Nanobody edits against an NR LBD domain-containing protein

The target is the NR LBD domain-containing protein from Rhabditida. Both chains are numbered sequentially from their first residue.

Target sequence: MGREKDVSTRLIRPTIPEFDISRLLLFVERWDPDWEHDASIKIFDEGIAQYMLTDIESHYKYMAALILSKPSLRCRLVDKEPDDILDAEGNRITLVRRFRPAFV

Starting nanobody sequence: QVKLEESGGGSVQTGGSLRLTCAASGRTSRVYTMGWFRQAPGKEREFVSGINLPMGTTGYADSVKGRFTISRDNAKNTVDLQMNSLKPEDTAIYYCAARRKMEIATDPEKYNYWGQGTQVTVSS

Predicted complex (target, then binder):
């Protein structure tokens, strides 16, 4: 189990390329207030004041939180950067790598 | 506040199939997990299968993997359990259960709502 941390939603980034709109709307419509503080959203610290989401469920909770204008979330820091994640159907998704220093 | 109604139970021979359905009604907006437990006479209620309704991810007890398939229909608020290759040891009362959390738990004490059960009998 990783540590828990309150993180500004502006510092969290999604790592999957596509979202199922119907599923996203379900997370918004059935938002559980506990998701804001129960550390069920899992992130990896990228070391540049930026955190990547690490699993498919965390992505939907995060995007719903963003739509609902939550300024911060209590998240669980995982120790290992994931290579891939599984979608809801069990297929592997190659993570989107957006990290690039603009001045390097 | 949430009512669960099971249907589809009955008697079959070893090797047969049954399909159980659980319909949820009432205030279902915060029901995130549904699943099936079973209880044979003189035994404790045991986890059979569960499904996370928003994500569609599933869990199965080892004893039923490969034989049972759980599915859901969010529009109808139903969950089905397709039971194939049934064995006499599958004989039990099957209970639908619902949880207000997304994690599929195997501990029946974690479940908030329960149906009344449906009998499944598998004869030799």
């Amino acid at each position: 189990m990783g540590r828990e941390k309150d993180v500004s939603t502006r510092l969290i980034r999604p790592t999957i390329p596509e979202f199922d709109i119907s599923r996203l709307l379900l997370f918004v419509e059935r938002w559980d207030p506990d998701w804001e503080h129960d550390a069920s959203i899992k992130i990896f610290d990228e070391g540049i004041a930026q955190y990547m989401l690490t699993d498919i469920e965390s992505h939907y909770k995060y995007m719903a939180a963003l739509i609902l204008s939550k300024p911060s979330l209590r998240c669980r820091l995982v120790d290992k950067e994931p290579d891939d994640i599984l979608d809801a159907e069990g297929n592997r998704i190659t993570l989107v790598r957006r990290f690039r220093p603009a001045f390097v | 506040q949430v009512k669960l109604e099971e249907s589809g139970g009955g008697s079959v021979q070893t090797g047969g199939s049954l399909r159980l359905t659980c319909a949820a009604s009432g205030r279902t907006s915060r029901v995130y997990t549904m699943g099936w437990f079973r209880q044979a006479p003189g035994k404790e209620r045991e986890f059979v299968s569960g499904i996370n309704l928003p994500m569609g991810t599933t869990g199965y007890a080892d004893s039923v993997k490969g034989r049972f398939t759980i599915s859901r229909d969010n529009a109808k608020n139903t969950v089905d359990l397709q039971m194939n290759s049934l064995k006499p040891e599958d004989t039990a009362i099957y209970y639908c259960a619902a949880r207000r959390k997304m994690e599929i738990a195997t501990d029946p004490e974690k479940y908030n709502y329960w149906g009344q059960g449906t009998q499944v009998t598998v004869s030799s």

Structures and outcomes here are all computed, not measured, so every effect on binding is a prediction.

1. Problem: The parent, at first the starting nanobody, takes S29R, R30K and Y32F in CDR1 and G56D in CDR2. Its Arg30 forms a salt bridge with the target's Asp32, and its Tyr32 hydrogen-bonds to the backbone of the target's Arg30 and lies against Asp32 and Trp35. Ser29 and Gly56 contribute little. Does the mutant gain? Solution: It is computed to be about as favorable as the parent, which stays. Phe32 keeps the Asp32 and Trp35 contacts, while Arg29 and Lys30 hydrogen-bond to the target's backbone at Glu29 and Trp31. These new bonds may offset the lost salt bridge, but four edits came together.

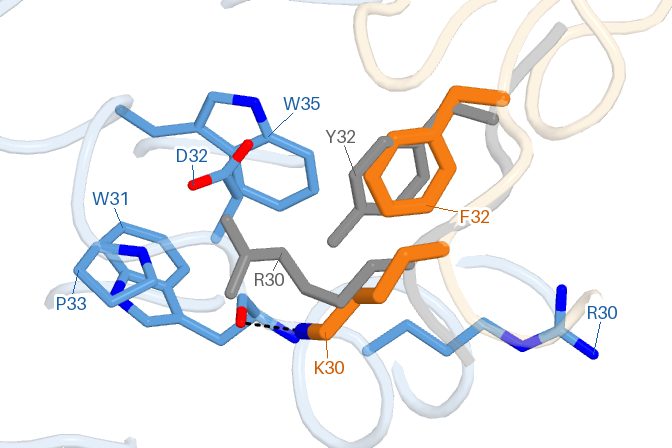
Close-up of Y32F and R30K with the target's Arg30, Trp31, Asp32, Pro33 and Trp35; the old side chains are gray, the new ones orange and the target's residues blue. The close-ups each come from a single predicted structure, whose polar contacts are dashed; only those that persist from model to model count as bonds in the text.

2. Problem: R30E alone reverses the charge at this CDR1 position, where the parent's arginine pairs with the target's Asp32. What follows? Solution: The mutant is much less likely to bind, by the model, and the parent is kept. No reliable placement emerges for Glu30, so there are no new contacts to read. A likely reason is repulsion between two acids, Glu30 and the target's Asp32.

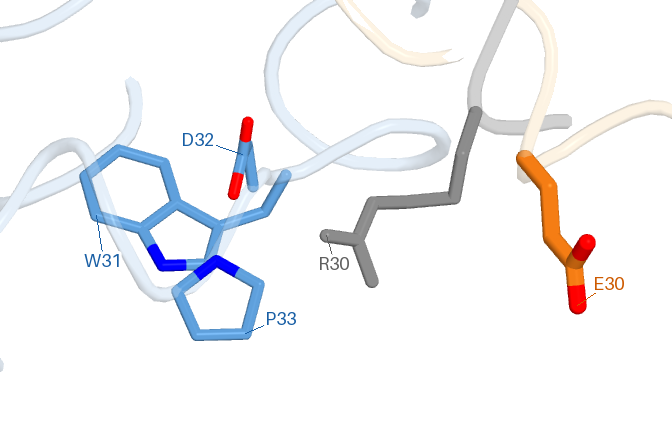
Close-up of R30E with the target's Trp31, Asp32 and Pro33.

3. Problem: Y32W puts a larger aromatic ring in CDR1. The parent's Tyr32 hydrogen-bonds to the backbone of the target's Arg30 and rests on Asp32 and Trp35. Is a bigger ring better? Solution: The modelled interaction gets much weaker, and the parent stands. The model cannot place Trp32 with confidence. Its bulk may be hard to accommodate here, though that is only an inference.

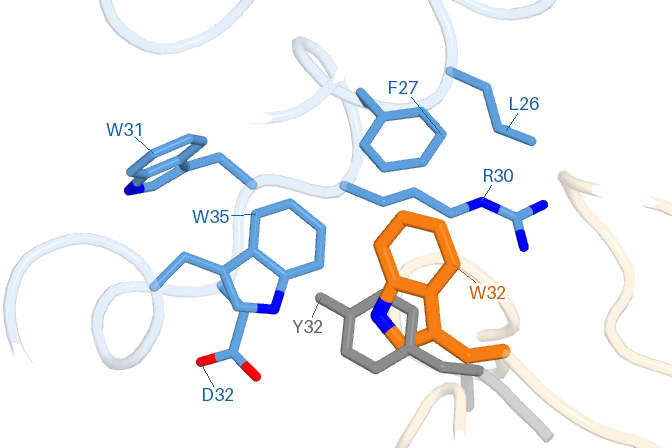
Close-up of Y32W with the target's Leu26, Phe27, Arg30, Trp31, Asp32 and Trp35.

4. Problem: Y32F, now on its own, removes only the hydroxyl from the same CDR1 tyrosine, which bonds to the target's backbone at Arg30 and touches Asp32 and Trp35. Is the ring enough? Solution: This mutant is computed to be unfavorable, though less severely than the tryptophan one, and is not carried forward. Phe32 has no dependable pose. Loss of the polar hydroxyl may contribute, but mutant 1 carried the same edit without a clear drop, so the surroundings matter too.

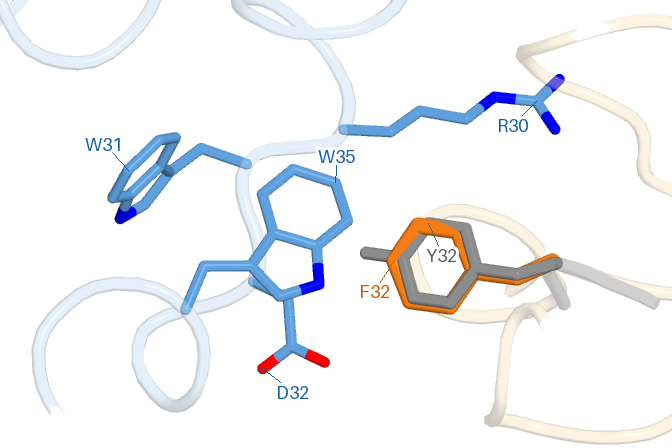
Close-up of Y32F with the target's Arg30, Trp31, Asp32 and Trp35.

5. Problem: Y32M swaps that aromatic residue for a flexible, nonpolar one, giving up the tyrosine's hydrogen bond to the target. Can methionine stand in? Solution: By the model it is about as likely to bind, and the parent remains. Met32 lies against the target's Arg30 and Trp35. The binder's Arg30 loses its salt bridge with Asp32, but Lys101 in CDR3 forms one there instead, and the backbones of Thr28 and Val31 bond to the target's Arg30. This exchange of contacts may explain the even result.

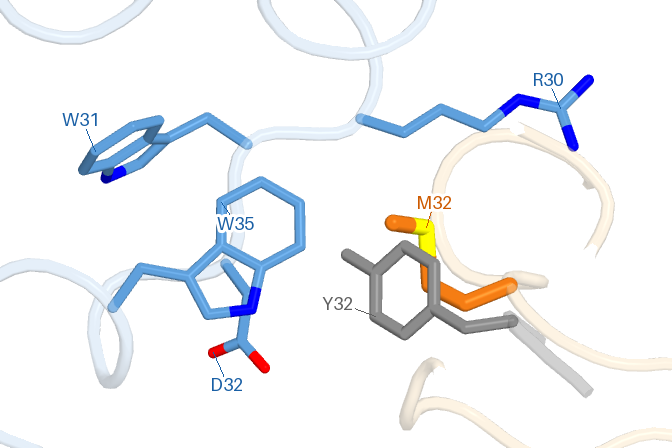
Close-up of Y32M with the target's Arg30, Trp31, Asp32 and Trp35.

6. Problem: M55N and T57V change two CDR2 positions. Met55 nestles among the target's Arg23, Phe27, Ile56, Glu57 and Tyr60; Thr57 only grazes Ala88. What does the pair do? Solution: The mutant is computed to be strongly unfavorable, so the parent is unchanged. Neither new residue is placed with confidence. Asparagine is shorter and more polar than methionine, so lost nonpolar packing is a plausible cause, but the two edits are not separated.

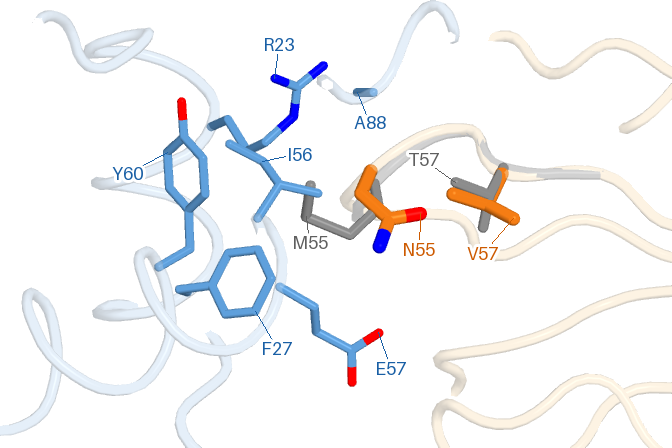
Close-up of M55N and T57V, the variant laid onto the parent's pose, with the target's Arg23, Phe27, Ile56, Glu57, Tyr60 and Ala88.

7. Problem: T28I and Y32R both fall in CDR1. Thr28 hardly meets the target's Arg30, while Tyr32 bonds to that residue's backbone and rests on Asp32 and Trp35. Is the exchange worthwhile? Solution: The mutant is much more likely to bind, by the model, and becomes the parent. Arg32 hydrogen-bonds to the target's backbone at Arg30 and Trp31 and lies along Asp32; the backbones of Ile28 and Val31 bond to Arg30. Arginine's positive charge may suit acidic Asp32, but the gain belongs to the pair.

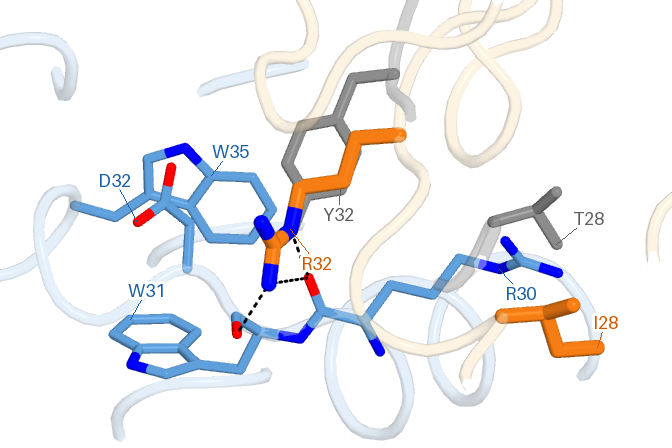
Close-up of Y32R and T28I with the target's Arg30, Trp31, Asp32 and Trp35.

8. Problem: I28L and V31M in CDR1, L53F in CDR2 and M102R in CDR3 are made together. The backbones of Ile28 and Val31 bond to the target's Arg30, Leu53 is peripheral, and Met102 covers Phe27, Trp35 and Glu57. Do the four help? Solution: The modelled interaction gets much weaker, and the parent is retained. None of the four is confidently placed. Arginine's charge may suit the nonpolar surroundings of Met102 poorly, but the blame cannot be divided.

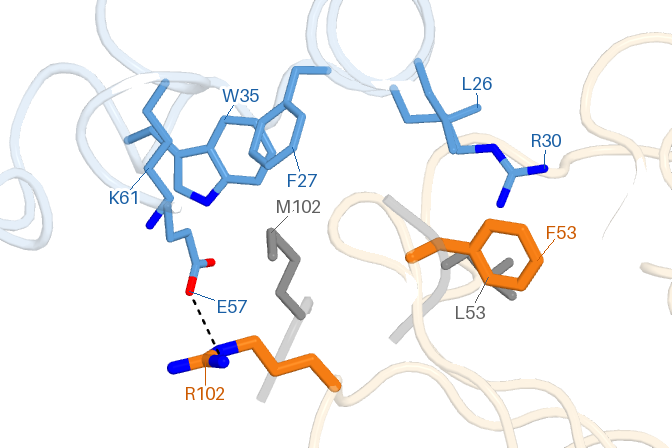
Close-up of M102R and L53F with the target's Leu26, Phe27, Arg30, Trp35, Glu57 and Lys61.

9. Problem: P54Y places an aromatic side chain in CDR2, where proline touches only the target's Phe27. Does greater reach pay? Solution: Despite its reach, this mutant is computed to be highly unfavorable, and the parent stays. Tyr54 contacts Leu26, Phe27, Arg30 and Trp35, with hydrogen bonds to Arg23 and to the backbone of Arg30. Meanwhile Ile28, Val31 and Arg32 lose their hydrogen bonds to the target's Arg30. Those losses may count, but the contacts do not explain so large a drop.

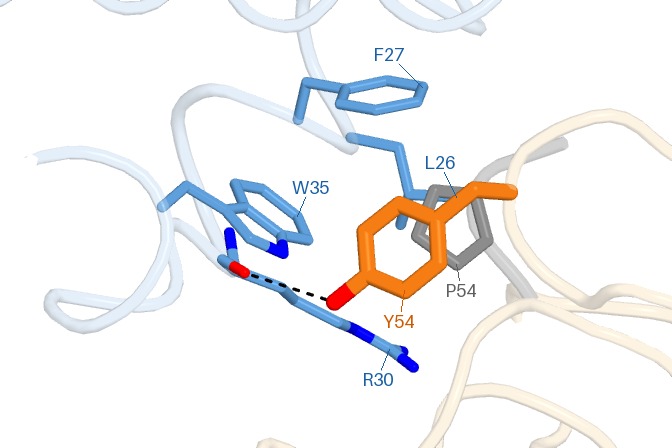
Close-up of P54Y with the target's Leu26, Phe27, Arg30 and Trp35.

10. Problem: T57R adds a long, positive side chain in CDR2, where the parent's threonine has no lasting contact. Does a charge help? Solution: The prediction hardly moves, so the parent is kept. Arg57 forms a salt bridge with the target's Glu57, as opposite charges allow, and Pro54's backbone bonds to Arg23. Why these additions bring no net gain is not evident from the contacts.

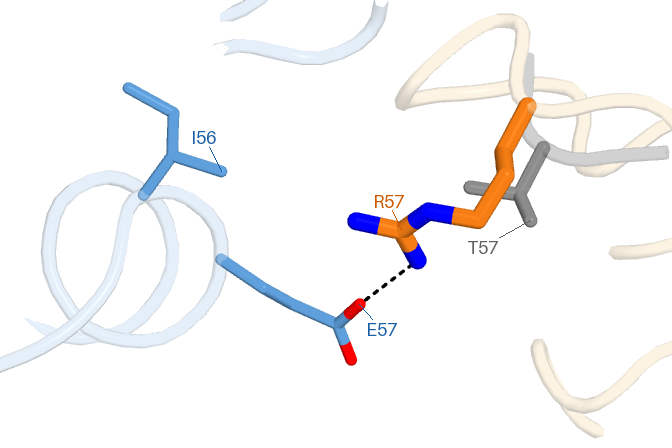
Close-up of T57R with the target's Ile56 and Glu57.

11. Problem: M102D replaces the CDR3 methionine that sits against the target's Phe27, Trp35 and Glu57. Can an acid serve there? Solution: The mutant is much less likely to bind, by the model, and goes no further. Asp102 lacks a trustworthy pose. It is smaller and negatively charged, so lost nonpolar packing and repulsion from Glu57 are both plausible.

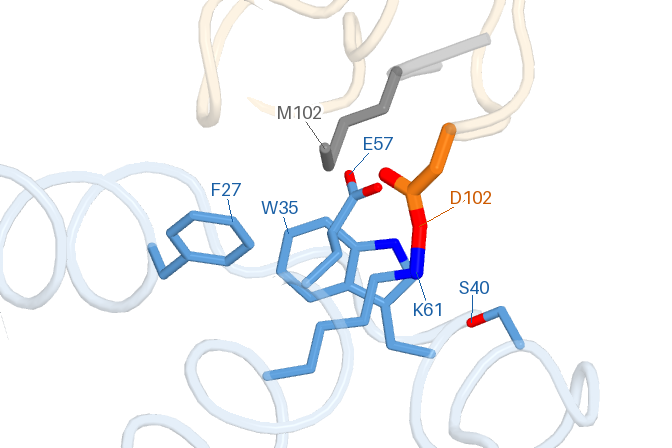
Close-up of M102D with the target's Phe27, Trp35, Ser40, Glu57 and Lys61.

12. Problem: R32H in CDR1 joins N52D, P54Y and T57R in CDR2. Arg32 bonds to the target's backbone at Arg30 and Trp31 and lies on Asp32; Pro54 touches Phe27; Asn52 and Thr57 have no steady contact. How does the set fare? Solution: It is computed to be favorable, a plain gain, and becomes the parent. His32 hydrogen-bonds to Asp32 and rests on Trp35, and Tyr54 makes the same contacts as in mutant 9. Asp52 still touches nothing steadily, and Arg57 only skims Ile56 and Ala88. Histidine's polar ring may suit this mixed site, but no single edit earns the credit. Tyr54's prospects evidently depend on its background.

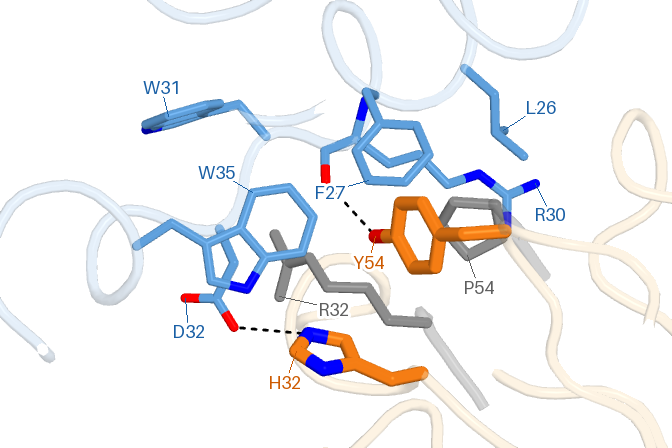
Close-up of P54Y and R32H with the target's Leu26, Phe27, Arg30, Trp31, Asp32 and Trp35.

13. Problem: S29W in CDR1 is paired with M55Q in CDR2. Ser29 leans on the target's Arg30; Met55 contacts Arg23, Phe27, Ile56, Tyr60 and Ala88. Does the pair improve matters? Solution: The modelled interaction gets far weaker, and the parent holds. Trp29 reaches Arg30 and Asp32, but Gln55 keeps only Phe27, and Tyr54's backbone bond to Arg23 disappears. Polar glutamine may be a poor match for a largely nonpolar pocket, though Trp29 could share the blame.

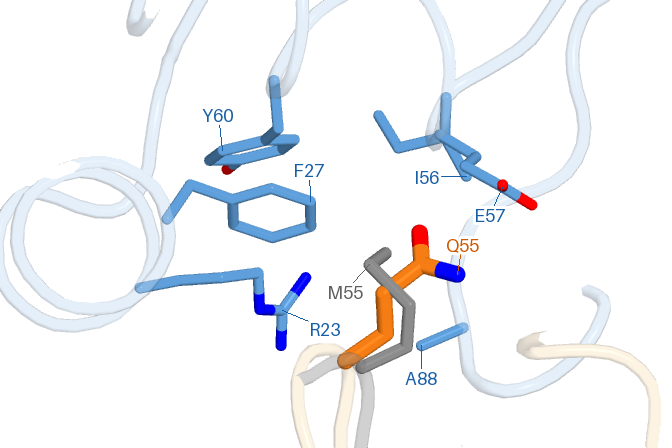
Close-up of M55Q with the target's Arg23, Phe27, Ile56, Glu57, Tyr60 and Ala88.

14. Problem: R30Y gives up a CDR1 arginine that now forms a salt bridge with the target's Asp34. Can an uncharged ring replace it? Solution: It can, by the model: the mutant is more likely to bind and becomes the parent. Tyr30 lies against Asp32, and the salt bridge is gone. The listed contacts do not show why this exchange is favorable.

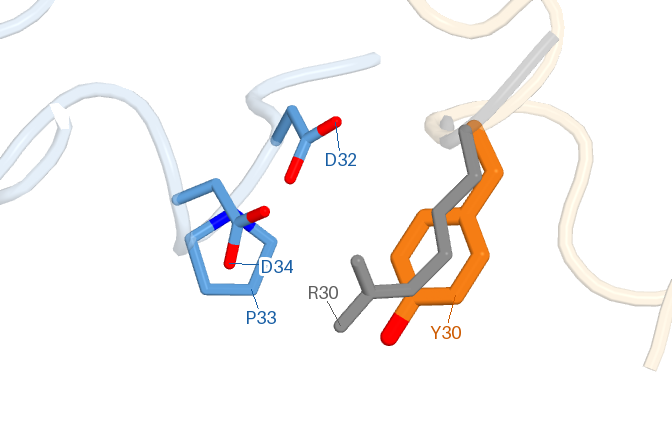
Close-up of R30Y with the target's Asp32, Pro33 and Asp34.

15. Problem: H32Y, Y54I, R57T and R100N span all three CDRs. His32 bonds to the target's Asp32, Tyr54 spans Leu26 to Trp35, Arg57 bonds to Ala88's backbone, and Arg100 in CDR3 forms salt bridges with Asp32 and Asp34. What happens? Solution: The mutant is computed to be severely unfavorable, leaving the parent in place. Tyr32 still meets Asp32 and Trp35, but Ile54 keeps only Phe27 and Asn100 barely reaches Asp32. Loss of Arg100's positive charge beside two acids may matter, alongside the other changes.

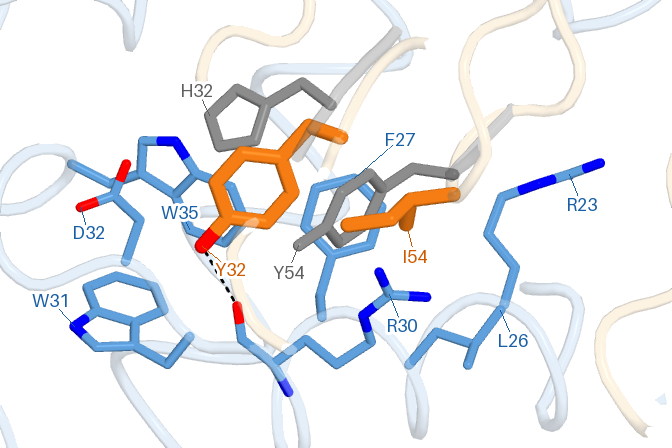
Close-up of Y54I and H32Y with the target's Arg23, Leu26, Phe27, Arg30, Trp31, Asp32 and Trp35.

16. Problem: Y30F trims the hydroxyl from the CDR1 tyrosine resting on the target's Asp32. Is that group needed? Solution: The two are predicted to be nearly equal, and the parent stays. Phe30 keeps the same contact, which suggests the hydroxyl adds little.

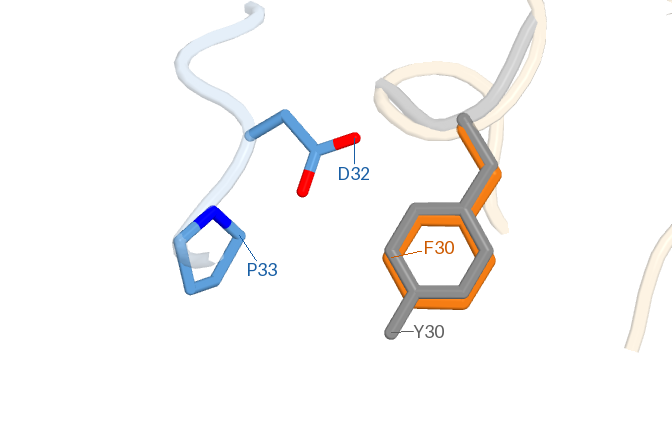
Close-up of Y30F with the target's Asp32 and Pro33.

17. Problem: Y30K in CDR1 comes with Y54I in CDR2. Tyr30 lies on the target's Asp32, while Tyr54 touches Leu26, Phe27, Arg30 and Trp35 and hydrogen-bonds to Arg30's backbone. Can both rings go? Solution: The mutant is much less likely to bind, by the model, and the parent remains. Lys30 finds no steady partner; Ile54 loses Trp35 and the hydrogen bonds. Isoleucine lacks tyrosine's polar group and aromatic ring, a plausible cost, but the edits are not isolated.

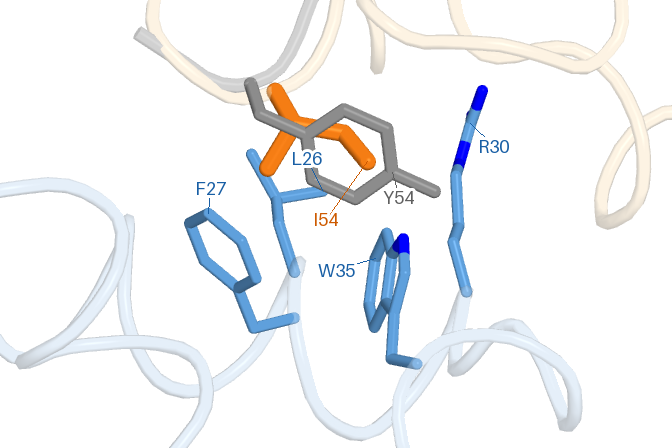
Close-up of Y54I with the target's Leu26, Phe27, Arg30 and Trp35.

18. Problem: S29E and Y30R alter neighbors in CDR1. Ser29 leans on the target's Arg30 and Tyr30 on Asp32. Does adding opposite charges help? Solution: No clear change is computed, so the parent is retained. Glu29 touches Arg30, Trp31 and Asp32, while Arg30 of the binder only brushes Asp32. Glu29's attraction to the target's Arg30 may be offset by repulsion from Asp32.

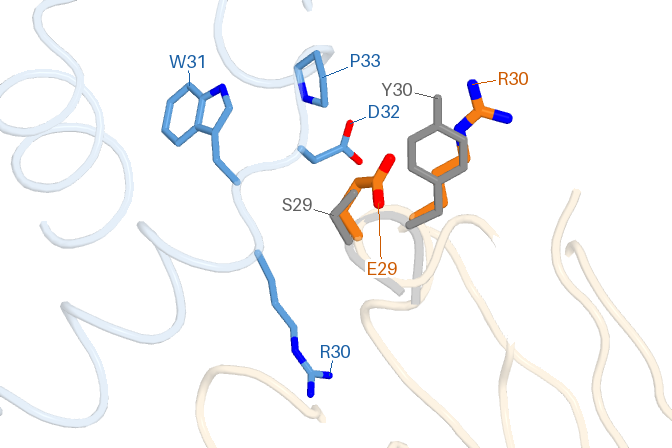
Close-up of S29E and Y30R with the target's Arg30, Trp31, Asp32 and Pro33.

The best design is mutant 14, computed to be far more favorable than the starting nanobody. It carries T28I, R30Y, Y32H, N52D, P54Y and T57R.

Final nanobody sequence: QVKLEESGGGSVQTGGSLRLTCAASGRISYVHTMGWFRQAPGKEREFVSGIDLYMGRTGYADSVKGRFTISRDNAKNTVDLQMNSLKPEDTAIYYCAARRKMEIATDPEKYNYWGQGTQVTVSS

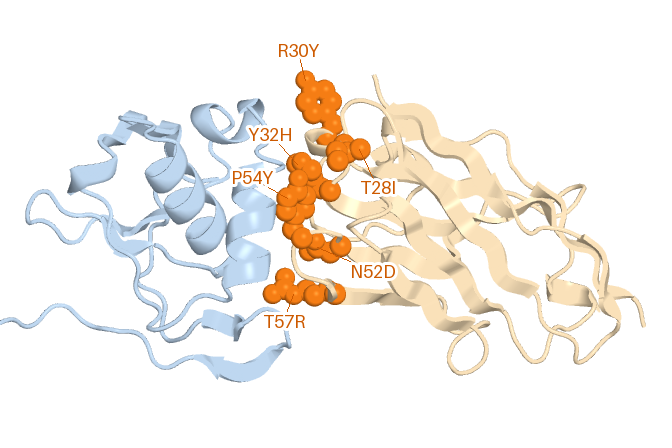
The whole final complex, with the target pale blue, the binder pale orange and the side chains that differ from the start shown as orange spheres.

What this target wants from a binder

The predictions favor nonpolar methionines at positions 55 and 102, against the target's Phe27 and its neighbors. Asp102 fails alone; Arg102, Asn55 and Gln55 fail in company. At position 54, tyrosine is favored only in the later background, and both isoleucine replacements came with other edits. Position 32 favors histidine in the final setting, beside Asp32 and Trp35; arginine also did well alongside T28I, whereas tryptophan is best avoided. At position 30, tyrosine or phenylalanine suits the final design, and glutamate is the clear choice to avoid. Arg100 is worth keeping for its salt bridges to Asp32 and Asp34, though its loss was never tested alone. Arg57 looks optional: by itself it changed little. Above all, a new contact is no guarantee of a better prediction, as Tyr54 shows.